User: The target is an OB domain-containing protein from the Parcubacteria group, possibly just one domain of it, and the binder is a 119-residue nanobody.

Target: MKHIGETASVRGVLVDAYTSASGTVFLDFCKNYKTCPFSGVIFADDAEQFGDLSRYAGTSITLTGKIVSYEGRAEIVLSSPSQLSQ

Starting nanobody: QVQLQESGGGLVQAGGSLRLSCAASGSTFSIKEMGWYRQAPGKLRELVAAISSRGIINYADSVKGRFTISRDNAKNTVYLQMNSLKAEDTAVYYCNALRYTEDTLTDYWGQGTQVTVSS

Predicted structure:
Amino acid sequence: MKHIGETASVRGVLVDAYTSASGTVFLDFCKNYKTCPFSGVIFADDAEQFGDLSRYAGTSITLTGKIVSYEGRAEIVLSSPSQLSQ
Amino acid sequence: QVQLQESGGGLVQAGGSLRLSCAASGSTFSIKEMGWYRQAPGKLRELVAAISSRGIINYADSVKGRFTISRDNAKNTVYLQMNSLKAEDTAVYYCNALRYTEDTLTDYWGQGTQVTVSS
């Protein structure tokens, strides 16, 4: 996976902010998240800081953060709302 | 690496209780959450309960009020207290840990422990 471990900014149209049953939030930028090369991830410990992320659905947003590998896909981990901008 | 060892499964009558334990060993300091999932025959694996490193807890609706997840940080162990058990709780229960390092987010799974609820 290119640039794992680097800090990057990625911009896209948010399709969905999905909260898993365990409380981890995924920010999906594709209609089929399984085929999407990229998503954002917010751990349960940090999710309350972000408020209602559904307000961003259908809008273009920028995520800035470290790129990590999860199940063969690139993710940007967000721990603060400052990492998300319109 | 993280190794997870479940214990506490078994056969119990409906209305009874069981307590599952999952001991984590290895590189445990970077675990972001631990939890319990279950899979019954012909069903998809589903969350039962999860607890984050800061103590945020989430339960499946089907177990709320009956099951309690807790954690002993000194032993790196999570517990699932299962009360008022029903036949539909019969499943293999798997411990899960989500570990985050600088570059990698990884799920670890235990081998599973069978819980069987009889009437």
């Amino acid at each position: 996976m290119k640039h794992i471990g680097e800090t990057a900014s990625v911009r896209g149209v948010l399709v969905d902010a999905y909260t898993s049953a365990s409380g981890t939030v995924f920010l999906d930028f594709c209609k089929n998240y399984k085929t999407c090369p990229f998503s954002g991830v917010i751990f349960a410990d940090d999710a309350e800081q972000f408020g209602d992320l559904s307000r961003y659905a259908g809008t273009s947003i920028t995520l800035t953060g470290k790129i990590v590998s999860y199940e063969g896909r690139a993710e940007i981990v967000l721990s603060s709302p400052s990492q998300l901008s319109q | 690496q993280v190794q997870l060892q479940e214990s506490g499964g078994g056969l119990v009558q409906a209305g009874g209780s069981l307590r599952l334990s999952c001991a984590a060993s290895g590189s445990t300091f970077s675990i972001k959450e631990m939890g319990w999932y279950r899979q019954a025959p012909g069903k998809l694996r589903e969350l039962v309960a999860a607890i984050s490193s800061r103590g945020i807890i989430n339960y499946a609706d089907s177990v709320k009020g009956r099951f309690t997840i807790s954690r002993d940080n000194a032993k790196n162990t999570v517990y699932l207290q299962m009360n008022s058990l029903k036949a539909e709780d019969t499943a293999v229960y798997y411990c899960n840990a989500l570990r985050y390092t600088e570059d990698t987010l990884t799920d670890y799974w235990g081998q599973g422990t069978q819980v069987t609820v009889s009437s």

How does this design sit on the target?

Expert: It has no reliable placement. All structures and outcomes here are computed predictions, untested by experiment. Each candidate carries replacements in the nanobody and is compared with the reference, the best design so far. Numbering runs sequentially along each chain, without an antibody scheme.

User: Is the candidate with p.Arg54Leu in CDR2 and p.Leu98Tyr and p.Thr104Ser in CDR3 predicted to bind more tightly than the starting design?

Expert: No, less tightly. Neither design settles into a trustworthy pose, so contacts cannot explain the difference. The starting design remains the reference.

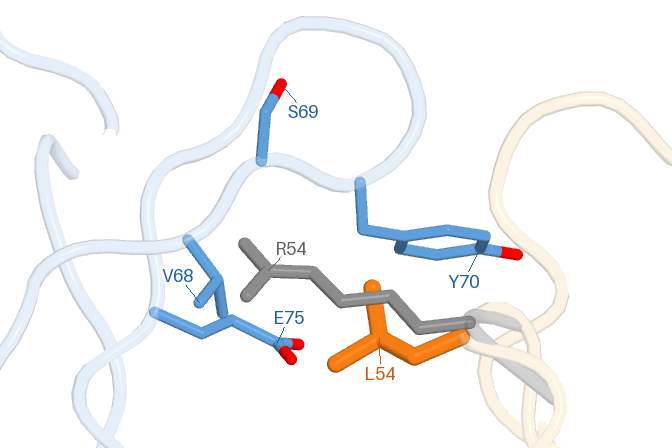
The p.Arg54Leu site near target Val68, Ser69, Tyr70 and Glu75, with the old binder laid onto the new pose, the old side chain gray, the new one orange and target residues blue. Here and below, any dashes link polar atoms that lie close in one sampled model; the text follows the consensus of the predictions, so the two can differ.

User: Does p.Leu105Ile, in CDR3, weaken predicted binding?

Expert: No, it strengthens it greatly, and this candidate becomes the reference. A well-defined pose now emerges, with Ile105 against target Phe43, Val68 and Tyr70 and its backbone hydrogen-bonded to that of target Ser69. Isoleucine branches next to the backbone and favors extended conformations, so it may both fit this hydrophobic patch and help CDR3 pair with the target's strand.

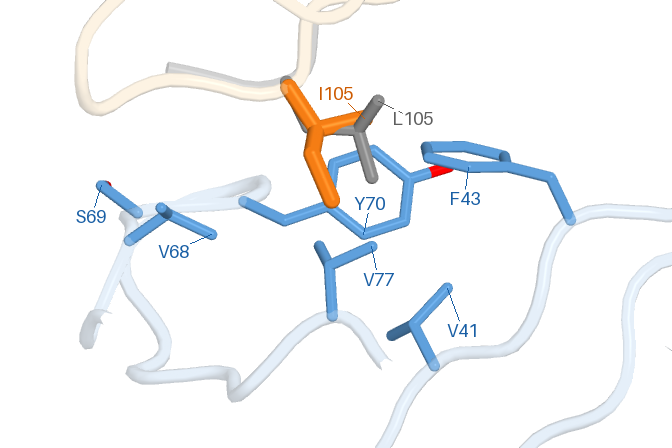
The p.Leu105Ile replacement with target Val41, Phe43, Val68, Ser69, Tyr70 and Val77.

User: With p.Tyr100Phe in CDR3, is the nanobody modelled as a tighter or a looser binder?

Expert: Neither; predicted affinity matches the reference, which keeps Tyr100. Both rings rest on target Phe43, Val68 and Val77, so the hydroxyl seems to add little on this nonpolar surface.

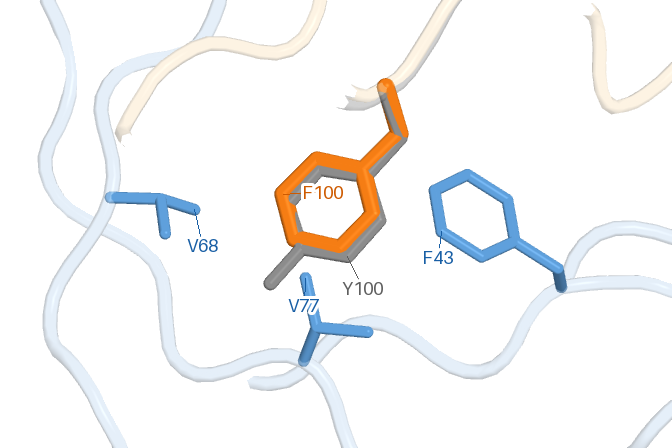
The p.Tyr100Phe replacement with target Phe43, Val68 and Val77.

User: Does p.Ser52Phe, in CDR2, gain or lose predicted affinity?

Expert: It loses a great deal and is dropped. Ser52 hydrogen-bonds to target Asp45, in a helix. Phenylalanine cannot, and instead lies against target Ser22, Phe43, Ala44 and Asp45.

Binder Arg54 gains a salt bridge to target Asp46, and binder Ile56 meets target Ala44. However, binder Glu33 loses its hydrogen bonds to target Ser22 and Thr24, and binder Leu98 leaves target Tyr70. The bulky ring probably shifts the interface.

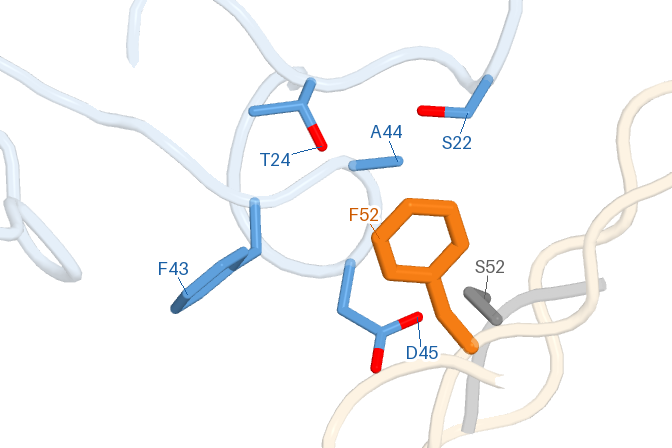
The p.Ser52Phe replacement with target Ser22, Thr24, Phe43, Ala44 and Asp45.

User: Is the candidate combining p.Ser53Arg in CDR2 and p.Asp103Asn in CDR3 expected to bind more tightly than the reference?

Expert: Yes, more tightly, and both replacements are carried forward. Ser53 hydrogen-bonds to target Asp45, and Arg53 does so through its backbone. Asn103 gives up the aspartate's salt bridge to target Lys66 but keeps the contact with target Ile4 and the backbone pairing with Ser69. These contacts do not explain the gain, and neither replacement can be credited alone.

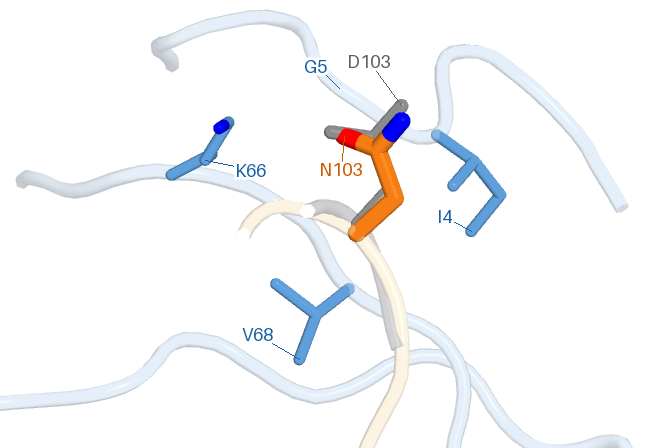
The p.Asp103Asn replacement with target Ile4, Gly5, Lys66 and Val68.

User: Do p.Arg54Lys in CDR2 and p.Arg99Ser and p.Tyr100Leu in CDR3 together weaken predicted binding?

Expert: No, they strengthen it, giving a new reference. Lys54 still leans on target Asp45 and bonds to it through its own backbone, though the arginine's bond to the Asp45 backbone goes. Position 99 makes no lasting contact either way. Leu100 covers target Phe43 and Val68 without reaching Val77. An aromatic ring appears unnecessary there, but the source of the gain is unresolved.

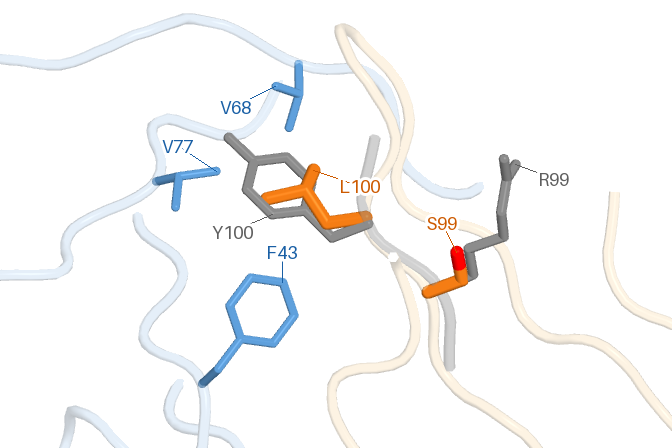
The p.Tyr100Leu and p.Arg99Ser replacements with target Phe43, Val68 and Val77.

User: Do p.Ser52Asn in CDR2 and p.Thr104Ser in CDR3 make a tighter or a looser binder in the prediction?

Expert: Much looser, so the reference stands. Ser52 bonds to target Asp45 and Thr104 only brushes target Val68 and Ser69, whereas the candidate has no dependable pose at all. Asparagine may be too large at 52, or serine may support the extended CDR3 less well than threonine. The pairing leaves both possibilities open.

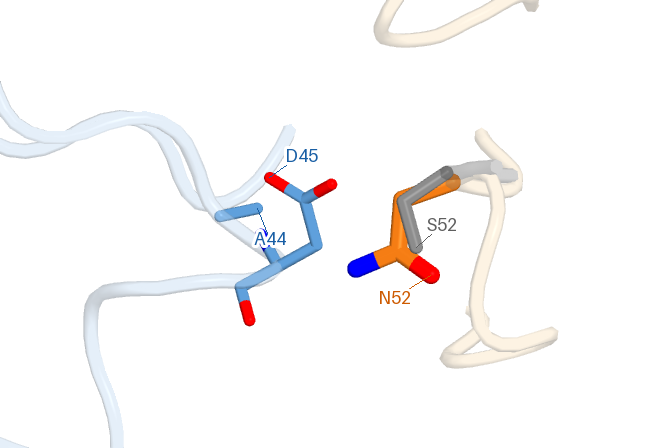
The p.Ser52Asn replacement with target Ala44 and Asp45.

User: Does the candidate with p.Lys32Pro in CDR1 and p.Ile105Thr in CDR3 gain or lose computed affinity?

Expert: It loses heavily, and neither replacement is kept. Pro32 touches target Phe43, as the lysine does. Thr105 retains the Ser69 pairing and the Tyr70 contact and adds a hydrogen bond to target Glu75, but lacks the isoleucine's packing on Val41, Phe43 and Val68. Framework Leu47 of the binder also leaves target Ser22. A small polar residue plausibly underfills the hydrophobic patch, although the proline may contribute.

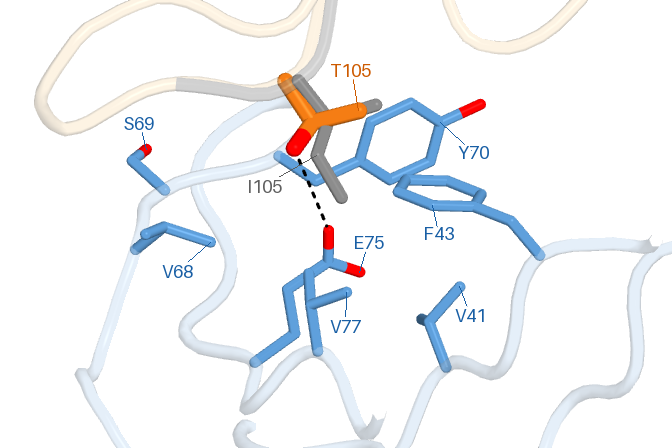
The p.Ile105Thr replacement with target Val41, Phe43, Val68, Ser69, Tyr70, Glu75 and Val77.

User: Is the candidate with p.Ile56Val, in CDR2, predicted to hold the target more tightly?

Expert: No, about as tightly, so Ile56 stays. Isoleucine grazes target Ala44 and Asp45, while valine sits against Ala44. This looks like a peripheral contact of little consequence.

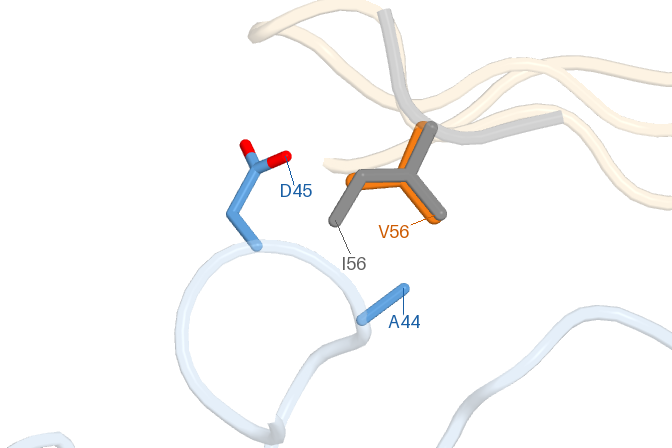
The p.Ile56Val replacement with target Ala44 and Asp45.

User: Does p.Glu33Thr, in CDR1, weaken modelled binding?

Expert: No, it strengthens it, and Thr33 joins the reference. The glutamate's hydrogen bonds to target Ser22 and Thr24 disappear, as does the bond from binder Asn58 to the Ser22 backbone. Threonine only skims target Ser22 and Ala44. Contacts alone do not account for the gain; perhaps shedding water from the carboxylate costs more than its bonds repay.

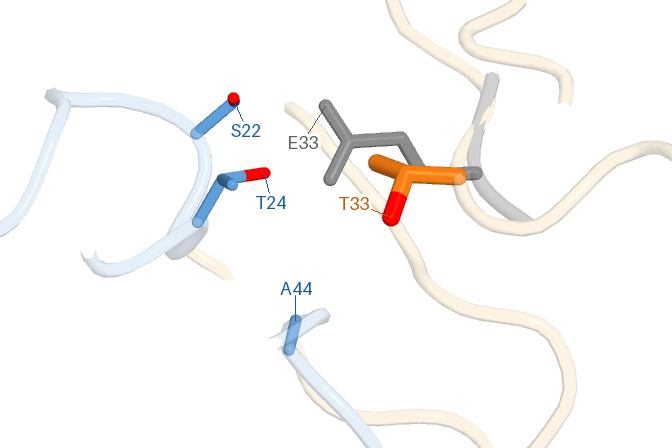
The p.Glu33Thr replacement with target Ser22, Thr24 and Ala44.

User: With p.Ala50Leu, p.Lys54Arg and p.Gly55Asp, all in CDR2, is predicted binding tighter or looser?

Expert: Looser, so the reference is unchanged. Leu50 extends the alanine's contact with target Ser22 to Ala21, Arg54 engages target Asp45 as lysine does, and Asp55 loses the glycine's faint touch on Asp45. Binder Thr33 settles onto Ser22 and binder Asn58 bonds to the Ala21 backbone, but binder Leu47 leaves Ser22. Crowding at this target loop or lost glycine flexibility could be responsible, though no replacement is isolated.

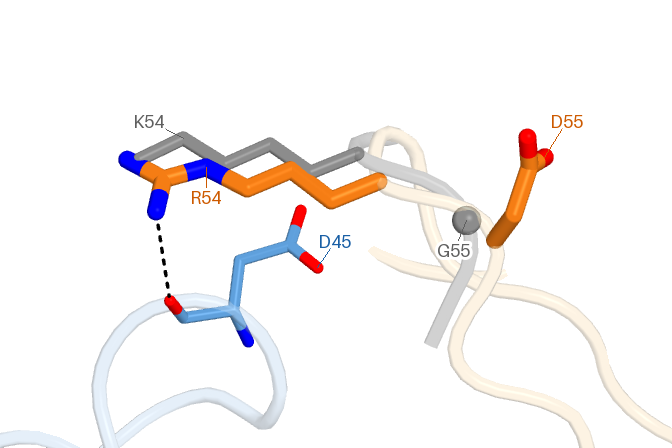
The p.Lys54Arg and p.Gly55Asp replacements with target Asp45.

User: Does p.Arg53Glu, in CDR2, gain or lose affinity in the prediction?

Expert: Neither; predicted affinity is conserved, and Arg53 stays. Glutamate brings a like charge near target Asp45, yet the backbone hydrogen bond persists, and binder Asn58 regains its bond to the target's Ser22 backbone. Position 53 seems to work mainly through its main chain, which would explain its tolerance of charge reversal.

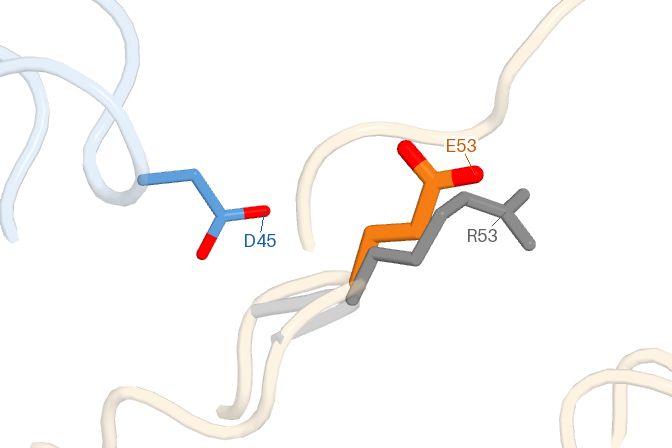
The p.Arg53Glu replacement with target Asp45.

User: Is the candidate with p.Ile56Ser in CDR2 and p.Asn103Asp in CDR3 expected to bind more tightly?

Expert: No, about equally, and the reference holds. Ser56 makes no consistent contact. Asp103 turns the hydrogen bond with target Lys66 back into a salt bridge, keeping the Ile4 contact and Ser69 pairing, while binder Leu98 picks up target Tyr70. The salt bridge offers no evident advantage, unless the change at 56 offsets it.

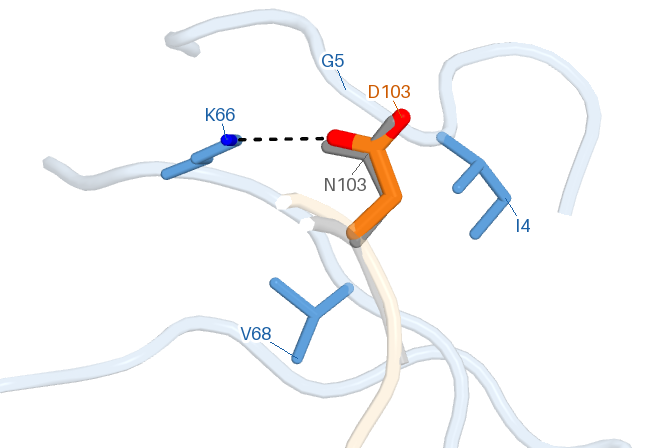
The p.Asn103Asp replacement with target Ile4, Gly5, Lys66 and Val68.

User: Does p.Ile56Met, in CDR2, weaken predicted binding?

Expert: No, it looks unaffected, and Ile56 is retained. Methionine, like isoleucine, makes only glancing contact with target Ala44 and Asp45. Together with the valine and serine candidates, this suggests a permissive position at the rim.

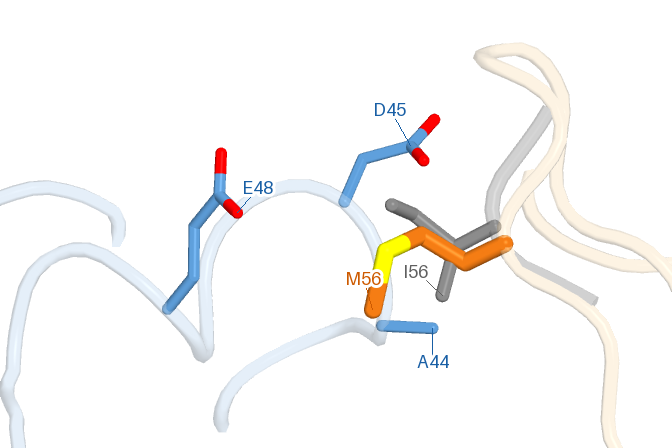
The p.Ile56Met replacement with target Ala44, Asp45 and Glu48.

User: Is the candidate with p.Ile105Trp, in CDR3, computed to be a tighter or a looser binder?

Expert: Far looser, so Ile105 stays. Tryptophan keeps target Phe43, Tyr70 and the Ser69 pairing, reaches Phe26 and Glu75, and hydrogen-bonds to the latter. Binder Asn58 also bonds to the target's Ser22 backbone. But position 105 loses target Val41 and Val68, and binder Leu100 loses Val68 too. The indole is probably too large to nestle into the patch and displaces its neighbor.

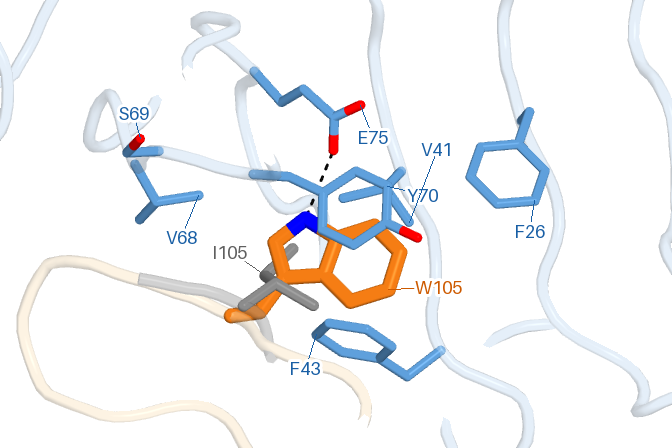
The p.Ile105Trp replacement with target Phe26, Val41, Phe43, Val68, Ser69, Tyr70 and Glu75.

User: Do p.Lys54Pro in CDR2 and p.Leu100Ile in CDR3 gain or lose predicted affinity?

Expert: They lose a lot and are not adopted. Pro54 still touches target Asp45 but has no backbone NH to donate, and that hydrogen bond vanishes. So does the one from binder Ser52, although binder Lys32 gains a salt bridge to Asp45. Ile100 keeps target Phe43 but loses Val68. Disruption at either site could explain the result.

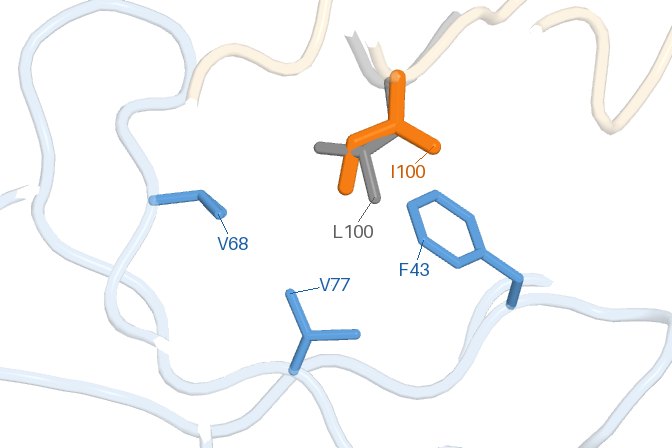
The p.Leu100Ile replacement with target Phe43, Val68 and Val77.

User: Which design comes out best overall?

Expert: The one carrying p.Glu33Thr, p.Ser53Arg, p.Arg54Lys, p.Arg99Ser, p.Tyr100Leu, p.Asp103Asn and p.Leu105Ile. It is predicted to bind far better than the starting design, with a confidently modelled interface.

Final nanobody: QVQLQESGGGLVQAGGSLRLSCAASGSTFSIKTMGWYRQAPGKLRELVAAISRKGIINYADSVKGRFTISRDNAKNTVYLQMNSLKAEDTAVYYCNALSLTENTITDYWGQGTQVTVSS

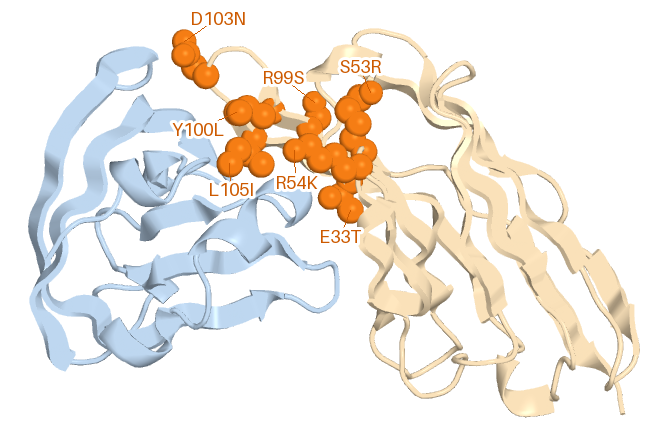
The whole final complex, with the target pale blue, the binder pale orange and side chains that differ from the start as orange spheres.

User: What does this target want from a binder?

Expert: The predictions favor hydrophobic cover over target Val41, Phe43, Val68 and Tyr70. Isoleucine at binder position 105 is the best fit tried, supported by leucine at 100 and by binder Leu98 and Lys32 against Phe43. Binder positions 103 and 105 pair their backbones with target Ser69, and asparagine or aspartate at 103 can meet target Lys66.

At target Asp45, they favor a small hydrogen-bonding serine at binder 52 and backbone donors at 53 and 54. Beside target Ser22, binder Thr33 is preferred to glutamate, with binder Leu47, Ala50 and Asn58 completing the contact. Binder position 56 and the charge at 53 seem to matter little.

They disfavor leucine or tryptophan at 105 and phenylalanine at 52. Threonine at 105, asparagine at 52, serine at 104, isoleucine at 100 and proline at 32 or 54 are also suspect, though each appears only alongside other replacements. Throughout, extra hydrogen bonds or salt bridges do not make up, in the predictions, for disturbing the hydrophobic patch or the grip on Asp45.